# A minibinder on a helical face of a nucleotidyltransferase domain

The binder covers a mostly helical surface, where leucines and methionines lie between charged and polar side chains. That surface belongs to a polymerase beta nucleotidyltransferase domain-containing protein from Microbacterium sp. Root553. Every structure and binding effect here is computed, not measured.

Target sequence: MFASSVNRGVIWDNFEDLVAELQRILPVAYVWIAGSFITNKPEPDDLDLVFWCEDRFVQAVSDPRDMMMLQVIAQNQLRQATGLRLDTRIAHWHVHAEAASKRTPAHDAYVSARGYWDDFWLRRRSGAKTDPPVRSDALPRAGYLEIMLDGVDVL

Starting binder, 67 residues: SPPGAELIDLPVERSIIVDEDGELIRIYDLTLTARNKNGEVKTWDARARSYGEVLHRIVDALFEISQ

Modelled complex:
Amino acid sequence: MFASSVNRGVIWDNFEDLVAELQRILPVAYVWIAGSFITNKPEPDDLDLVFWCEDRFVQAVSDPRDMMMLQVIAQNQLRQATGLRLDTRIAHWHVHAEAASKRTPAHDAYVSARGYWDDFWLRRRSGAKTDPPVRSDALPRAGYLEIMLDGVDVL
Amino acid sequence: SPPGAELIDLPVERSIIVDEDGELIRIYDLTLTARNKNGEVKTWDARARSYGEVLHRIVDALFEISQ
């Protein structure tokens, strides 16, 4: 009788366990959350996640089991867990203390990824995935949540 | 270097059972199928009591088949 509230509770419990496992491996600055979970839909399909991790911390992970977990998360392999309803990505953020005009490849990669995911989560299809794209598909009429987790290490 | 294995399929069935003390316990019954870089495929059946345990079962399976 209360399936919709139970379903959101289960998805959120799974999310919290995933965050704990990822935080065991490396600092996670923040996460972007999107999908039907954050809508008024009574029965959400899934929880879509982009975990923002600083590039230097991702590169520093050396334990083979931890690298495997990162790969599973980054490549959205948890999607295969059909009862758990989590779609996951890892995005690399980058500390660029110089003025934005002093471009570096690492800073450009970060800015590009941030723009890509912002645009991806603000868009909403007007029709089916197989329909030709239309201009209204590009309107920033959807949204996402940003939740601060470990934050940014400024030292 | 990271192991060369991938998760192919992981149907998970969540249920709630009552233990001997009358406590409600969440159970995840899972069938995990993975493939390594050599094309070898294996399947594991397992029971977990949290998604954290499911995650560890995934890593264990991928690590095992990648050897």

Each variant is made from, and compared with, the best design so far, called the working design. Mutated residues are the binder's, and the partners they touch are the target's.

## The N-terminal loop and first strand

In the loop, A5 makes a backbone hydrogen bond to Q71, while V12, in the first strand, rests against A81 and L84. Does A5P/V12I strengthen predicted binding?

Prediction: yes, and this becomes the working design. P5 meets M68, while I12 keeps L84 and pairs backbones with T82. A stiffer loop or a better-seated strand could be responsible.

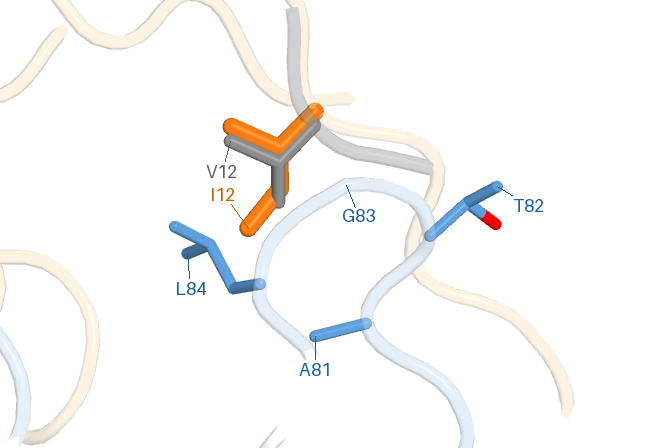
V12I beside the target's A81, T82 and L84, with the old side chain gray, the new one orange and target residues blue. These views use one predicted model apiece and draw its polar contacts as dashes; the text goes by what most predictions agree on, which may be fewer bonds.

L7 contacts Q77 and Q80, L10 touches A81 and pairs backbones with Q80 and T82, and E6 and P11 only graze the target. Is E6H/L7Y/L10T/P11T a stronger predicted binder, a weaker one, or unchanged?

Prediction: much weaker. No reliable pose emerges. Replacing both leucines may unseat the loop.

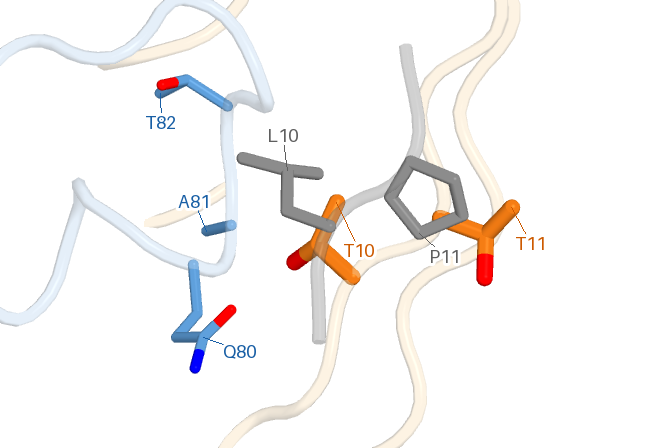
L10T/P11T near the target's Q80, A81 and T82.

P3 has no lasting contact, whereas L10 and P11 lie along Q80 to T82. Would you expect P3Y/L10V/P11E to hold the target more firmly?

Prediction: no, far less firmly. Y3 and E11 find no partner, V10 keeps A81 and T82 but loses Q80, and L7 loses its bond to Q77. The loop seems to loosen without compensation.

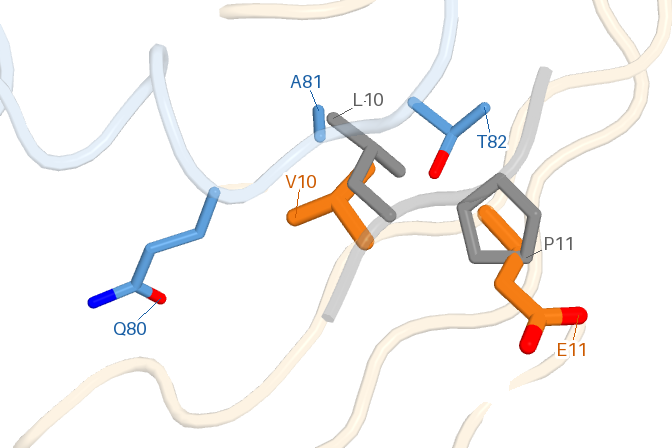
L10V/P11E near the target's Q80, A81 and T82.

## The helix and the second strand

R14 touches the target's V10, R26 forms a salt bridge with D13, and the helix's L55 nestles among L18, E21, M69 and L78. Good or bad for predicted binding: R14Y/R26V/L55A?

Prediction: very bad. Y14 and V26 offer almost no contact, A55 reaches only M69, and L10 loses its backbone pairing. Alanine probably leaves a largely hydrophobic pocket underfilled.

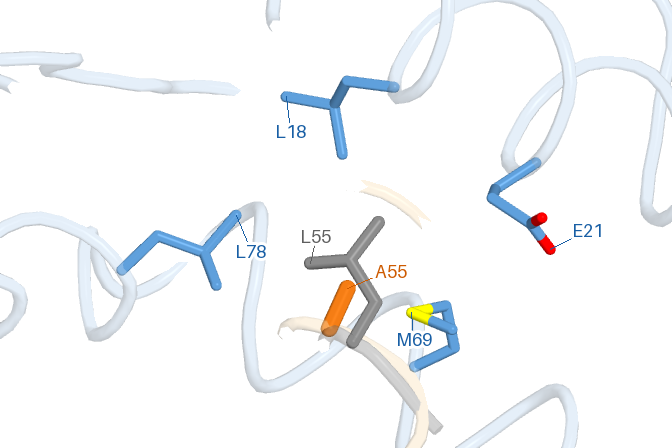
L55A among the target's L18, E21, M69 and L78.

D9 brushes Q80, H56 hydrogen-bonds to E21, and R26 and D60 form salt bridges with D13 and R65. Does D9S/R26E/H56E/D60N improve the modelled grip?

Prediction: no, it stays roughly where it was, so the working design stands. E26 loses D13, E56 sits near the like-charged E21, and N60 hydrogen-bonds to R65. Added contacts from L10 and I12 may offset the poorer charge pairing.

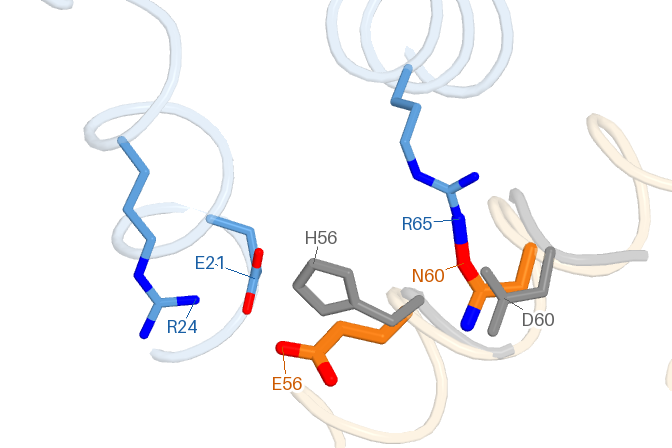
H56E/D60N near the target's E21, R24 and R65.

## The loop along Q71 and Q80

P3 is still unengaged, and P11 skims Q80 and T82. Where does P3Y/P11E belong: stronger, weaker or unchanged in predicted binding?

Prediction: much weaker. Y3 reaches Q71, but L7 loses its bond to Q77, and both L7 and L10 lose contacts with Q80. This loop can evidently slip even with L10 retained.

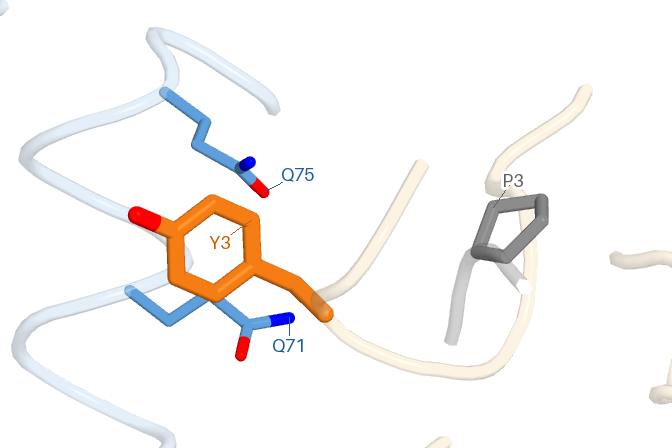
P3Y near the target's Q71 and Q75, with the old binder overlaid on the new pose.

P5 lies against M68, I8 grazes Q80, and L10 follows Q80 to T82. Do you expect a firmer hold from P5D/I8V/L10I?

Prediction: no, a far looser one, with no dependable pose. Aspartate would be a poor partner for the nonpolar M68, though the other mutations may contribute.

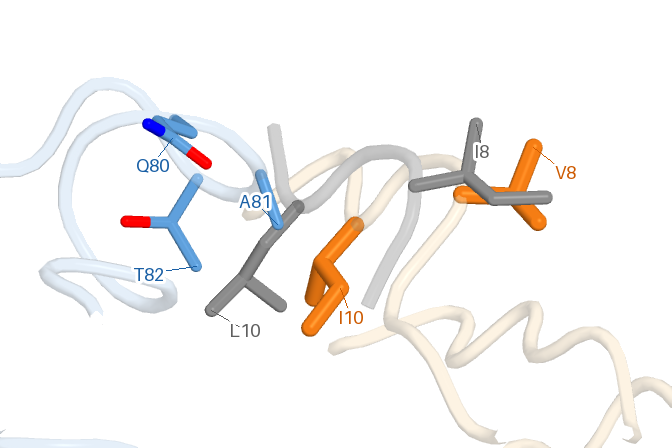
L10I/I8V near the target's Q80, A81 and T82.

E6 brushes Q77, while L7 and L10 hold the stretch from Q77 to T82. Is E6L/L7F/L10Y good or bad for predicted binding?

Prediction: very bad. The binder cannot be placed with confidence. Aromatic rings may be too bulky where these leucines sit.

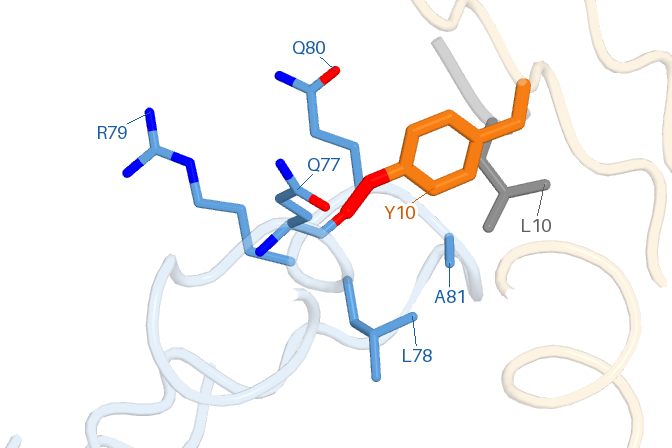
L10Y beside the target's Q77 to A81.

## Along the helix

Y51 sits among N14, D17, L84 and L86, F63 meets P64 and R65, and P11 has only glancing contacts. Does P11E/Y51F/F63L strengthen predicted binding?

Prediction: yes, and all three carry forward. F51 keeps the same partners, L63 trades P64 for M68, H56 gains a hydrogen bond to R65, and E11 stays unengaged. Shedding a hydroxyl beside leucines may help, as may the reseated helix end.

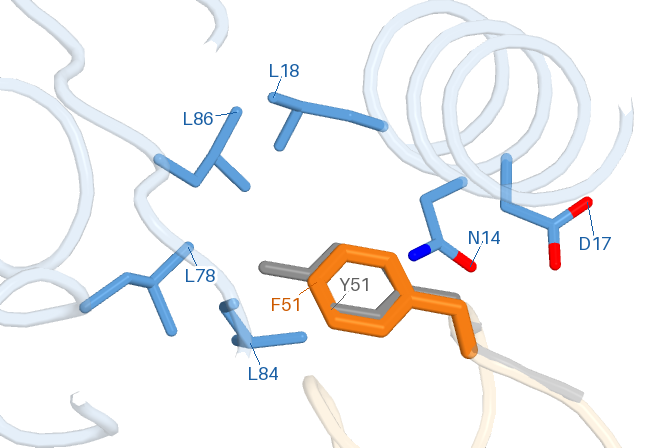
Y51F among the target's N14, D17, L84 and L86.

P5, L62 and L63 all touch M68, with P5 also bonding to Q71 and L63 meeting R65. Stronger, weaker or unchanged in the model: P5D/L62I/L63I?

Prediction: much weaker, without a trustworthy pose. Everything mutated here borders M68, and isoleucine's branching near the backbone suits a helix less well than leucine's shape.

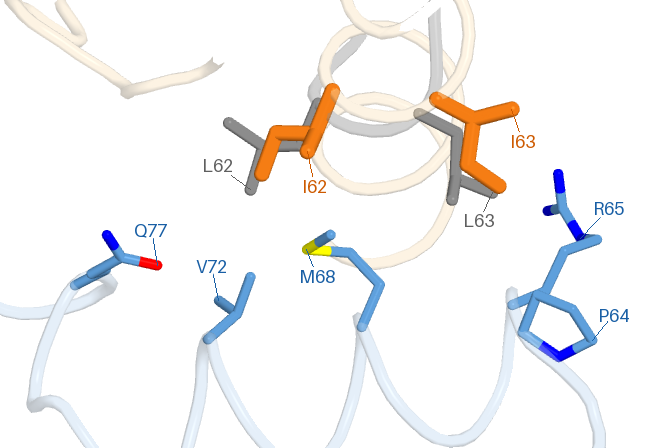
L62I/L63I near the target's R65, M68 and V72.

E6 and R26 now just graze Q77 and D13, Y28 hydrogen-bonds to N14, and L63 leans on R65 and M68. Should we expect E6L/R26H/Y28T/L63E to bind more firmly?

Prediction: no, far less firmly. E63 gains a salt bridge to R65 and L6 touches Q77, but H26 and T28 disengage, and I12 and R14 lose contacts. The new bridge apparently cannot repay the loosened strands.

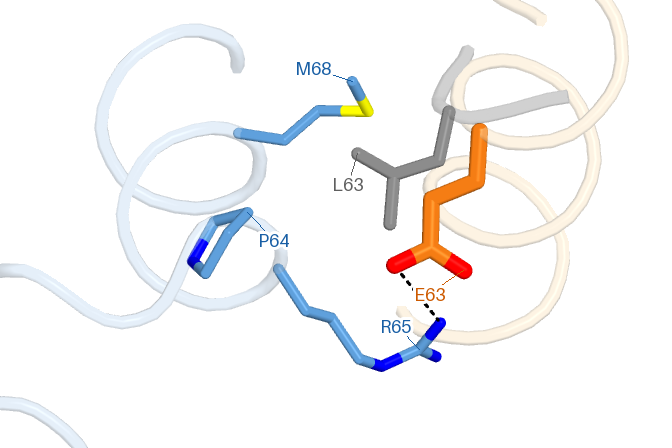
L63E beside the target's P64, R65 and M68.

F51 lies against N14, D17, L84 and L86, H56 bonds to E21 and R65, and L63 touches R65 and M68. Good or bad for modelled binding: F51Y/H56E/L63R?

Prediction: very bad, and the pose is uncertain. Y51 and E56 were each tolerated earlier, so suspicion falls on R63 repelling the target's R65, or on the combination.

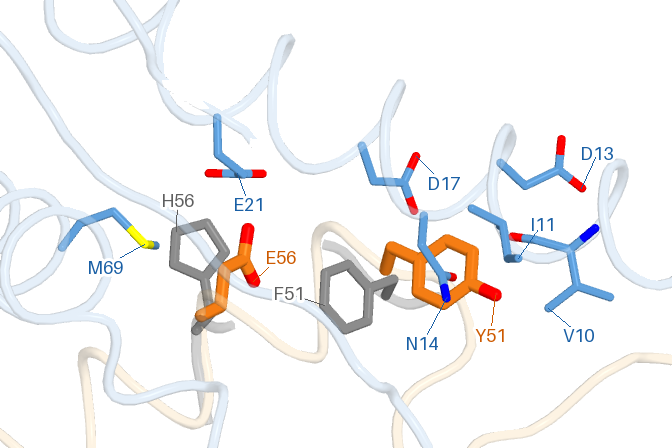
F51Y/H56E, laid onto the working design's pose, near the target's N14, D17 and E21.

P5 meets M68 and Q71, S50 brushes D17, and F51 and L55 fill the patch around L18, L78 and L86. Does P5L/S50K/F51S/L55Y tighten predicted binding?

Prediction: no, binding gets much weaker, and no convincing pose appears. Serine would vacate the ring's space, while tyrosine may overcrowd the leucine's.

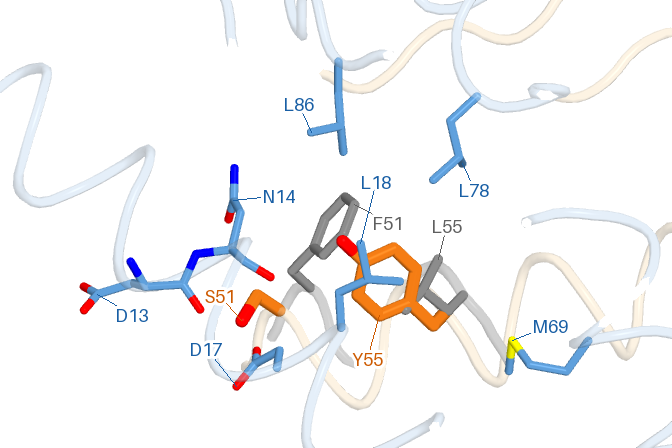
F51S/L55Y, laid onto the working design's pose, near the target's D17, L18, M69 and L86.

## The N-terminus and the patch around M68

G4 has no regular partner, and E6 and I8 skim Q77 and Q80. Which bin would you predict for G4M/E6A/I8M: stronger, weaker or no change?

Prediction: much weaker. The new side chains only graze the target, and P5 loses its backbone bond to Q71. The loop may need glycine's flexibility, but the contacts hardly explain so large a drop.

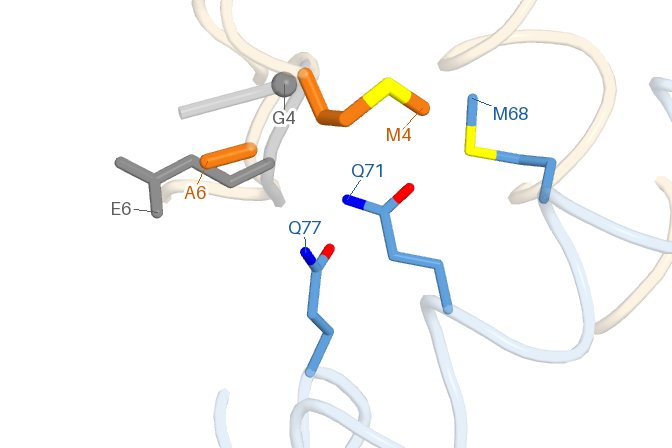
G4M/E6A near the target's M68, Q71 and Q77.

E6 and L7 lie by Q77, L55 occupies its pocket, and L62 covers M68. Is E6Q/L7V/L55M/L62T likely to leave the modelled complex more firmly bound?

Prediction: no, far less firmly, with the pose unresolved. Changing leucines in both loop and helix probably disturbs several footholds at once.

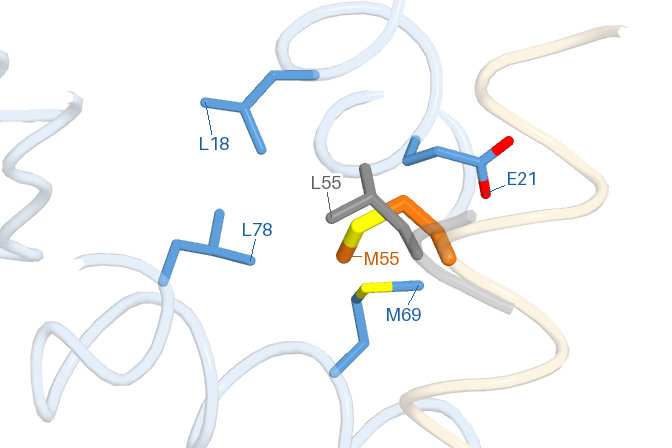
L55M, laid onto the working design's pose, among the target's L18, E21, M69 and L78.

P3 and L24 have no lasting contacts, L10 touches A81, and R14 touches the target's V10. Good or bad for predicted binding: P3Y/L10V/R14M/L24G?

Prediction: good, and this becomes the working design. The pose shifts. Y3 settles among V58, L70, Q71 and A74, hydrogen-bonding to H92 and, through its backbone, to Q71. M14, S15 and I16 take up the A81 to L84 edge, while the binder's V10 and G24 touch nothing steadily and L7 leaves Q77 and Q80.

P3Y and L10V appeared together in a much poorer variant, so their value seems to depend on the surrounding sequence and pose.

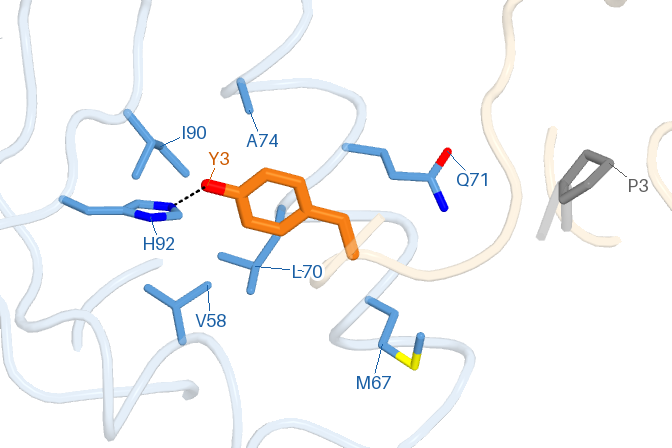
P3Y among the target's V58, L70, Q71, A74 and H92, with the old binder overlaid on the new pose.

L7 now touches M68 and Q71, I16 holds A81, T82 and L84, and L62 rests on M68. Does L7F/I16L/L62Q strengthen the predicted hold?

Prediction: no, it weakens greatly. F7 and Q62 still meet M68, but L16 keeps only L84, and M14 and S15 lose their hydrogen bonds to T82. Isoleucine's shape may help keep that strand aligned.

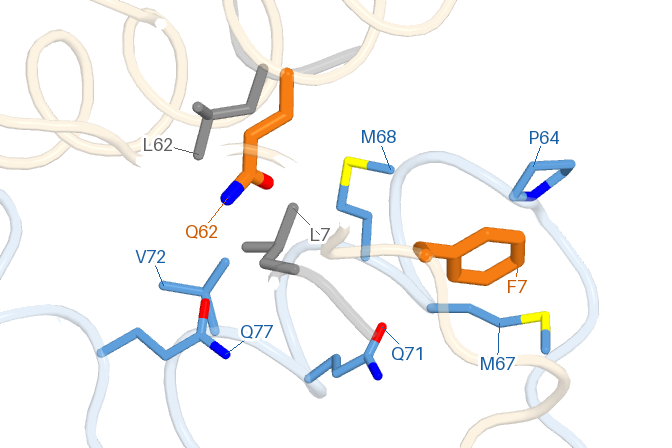
L7F/L62Q near the target's M68, Q71 and V72, with the old binder overlaid on the new pose.

## The rim of the interface

D19 is unengaged, S50 brushes D17, and D60 pairs with R65. Stronger, weaker or unchanged in predicted binding: D19W/S50H/D60E?

Prediction: essentially unchanged, so the working design stays. W19 finds no partner, H50 still only brushes D17, and E60 keeps the salt bridge. Either acid seems able to reach R65.

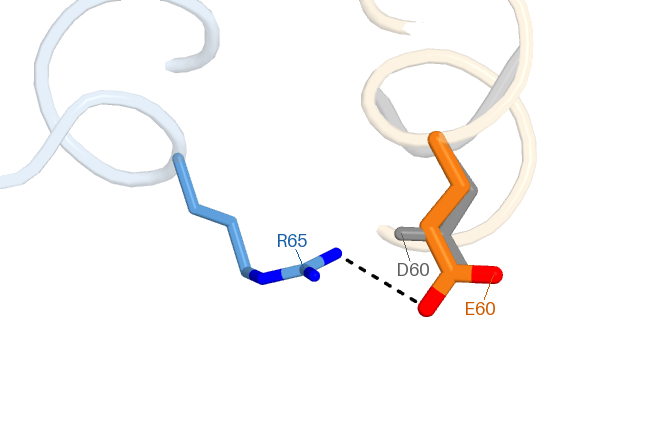
D60E beside the target's R65.

D19 and E20 have no steady partners, R26 meets the target's V10 and D13, and I58 grazes V72 and L78. Would you expect a firmer hold from D19H/E20I/R26H/I58Y?

Prediction: no, a less firm one. Y58 gains V72, Q77 and A81, and H26 hydrogen-bonds to D13 in place of the salt bridge. However, M14 and S15 lose their bonds to T82, and I16 loses A81. The tyrosine may crowd the strand aside.

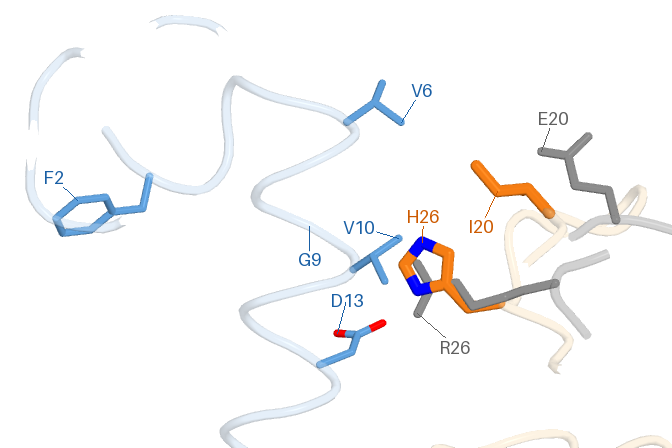
R26H/E20I near the target's V6, V10 and D13.

## What this surface asks of a binder

The best design combines A5P/V12I, P11E/Y51F/F63L and P3Y/L10V/R14M/L24G. It is predicted to bind far better than the start, with a confidently modelled interface.

Final binder: SPYGPELIDVEIEMSIIVDEDGEGIRIYDLTLTARNKNGEVKTWDARARSFGEVLHRIVDALLEISQ

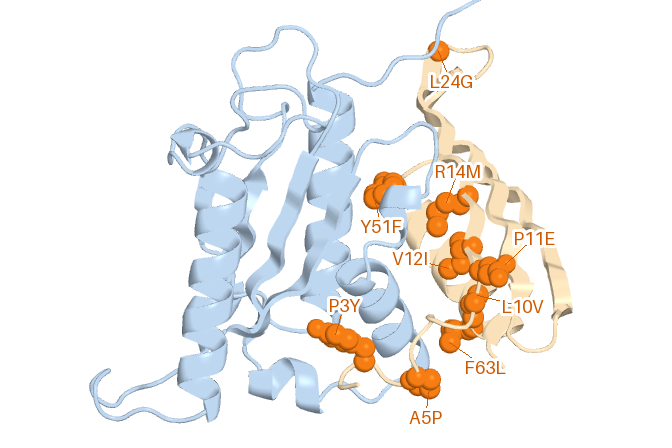
The final complex, with the target pale blue, the binder pale orange and side chains that differ from the start as orange spheres.

Mutations always came in groups, so preferences at single positions are inferences. The predictions favor a hydrophobic helix face, with an aromatic ring at 51 by the target's L84 and L86, leucine at 55 between L18, M69 and L78, and V59, L62 and L63 around M68. At the rim, they suggest keeping R26 for D13, Y28 for N14, H56 for E21 and an acid at 60 for R65, although the charge pairings show some tolerance.

Beyond the helix, they favor Y3 seated by the target's L70 and H92, P5 and L7 against Q71, and a strand whose M14 and I16 pair backbones with T82. They argue against resizing L55, replacing L7 or L62, putting aspartate at 5, or placing a positive charge opposite R65. A new contact is not expected to help much if it pulls the loop or strand off the target.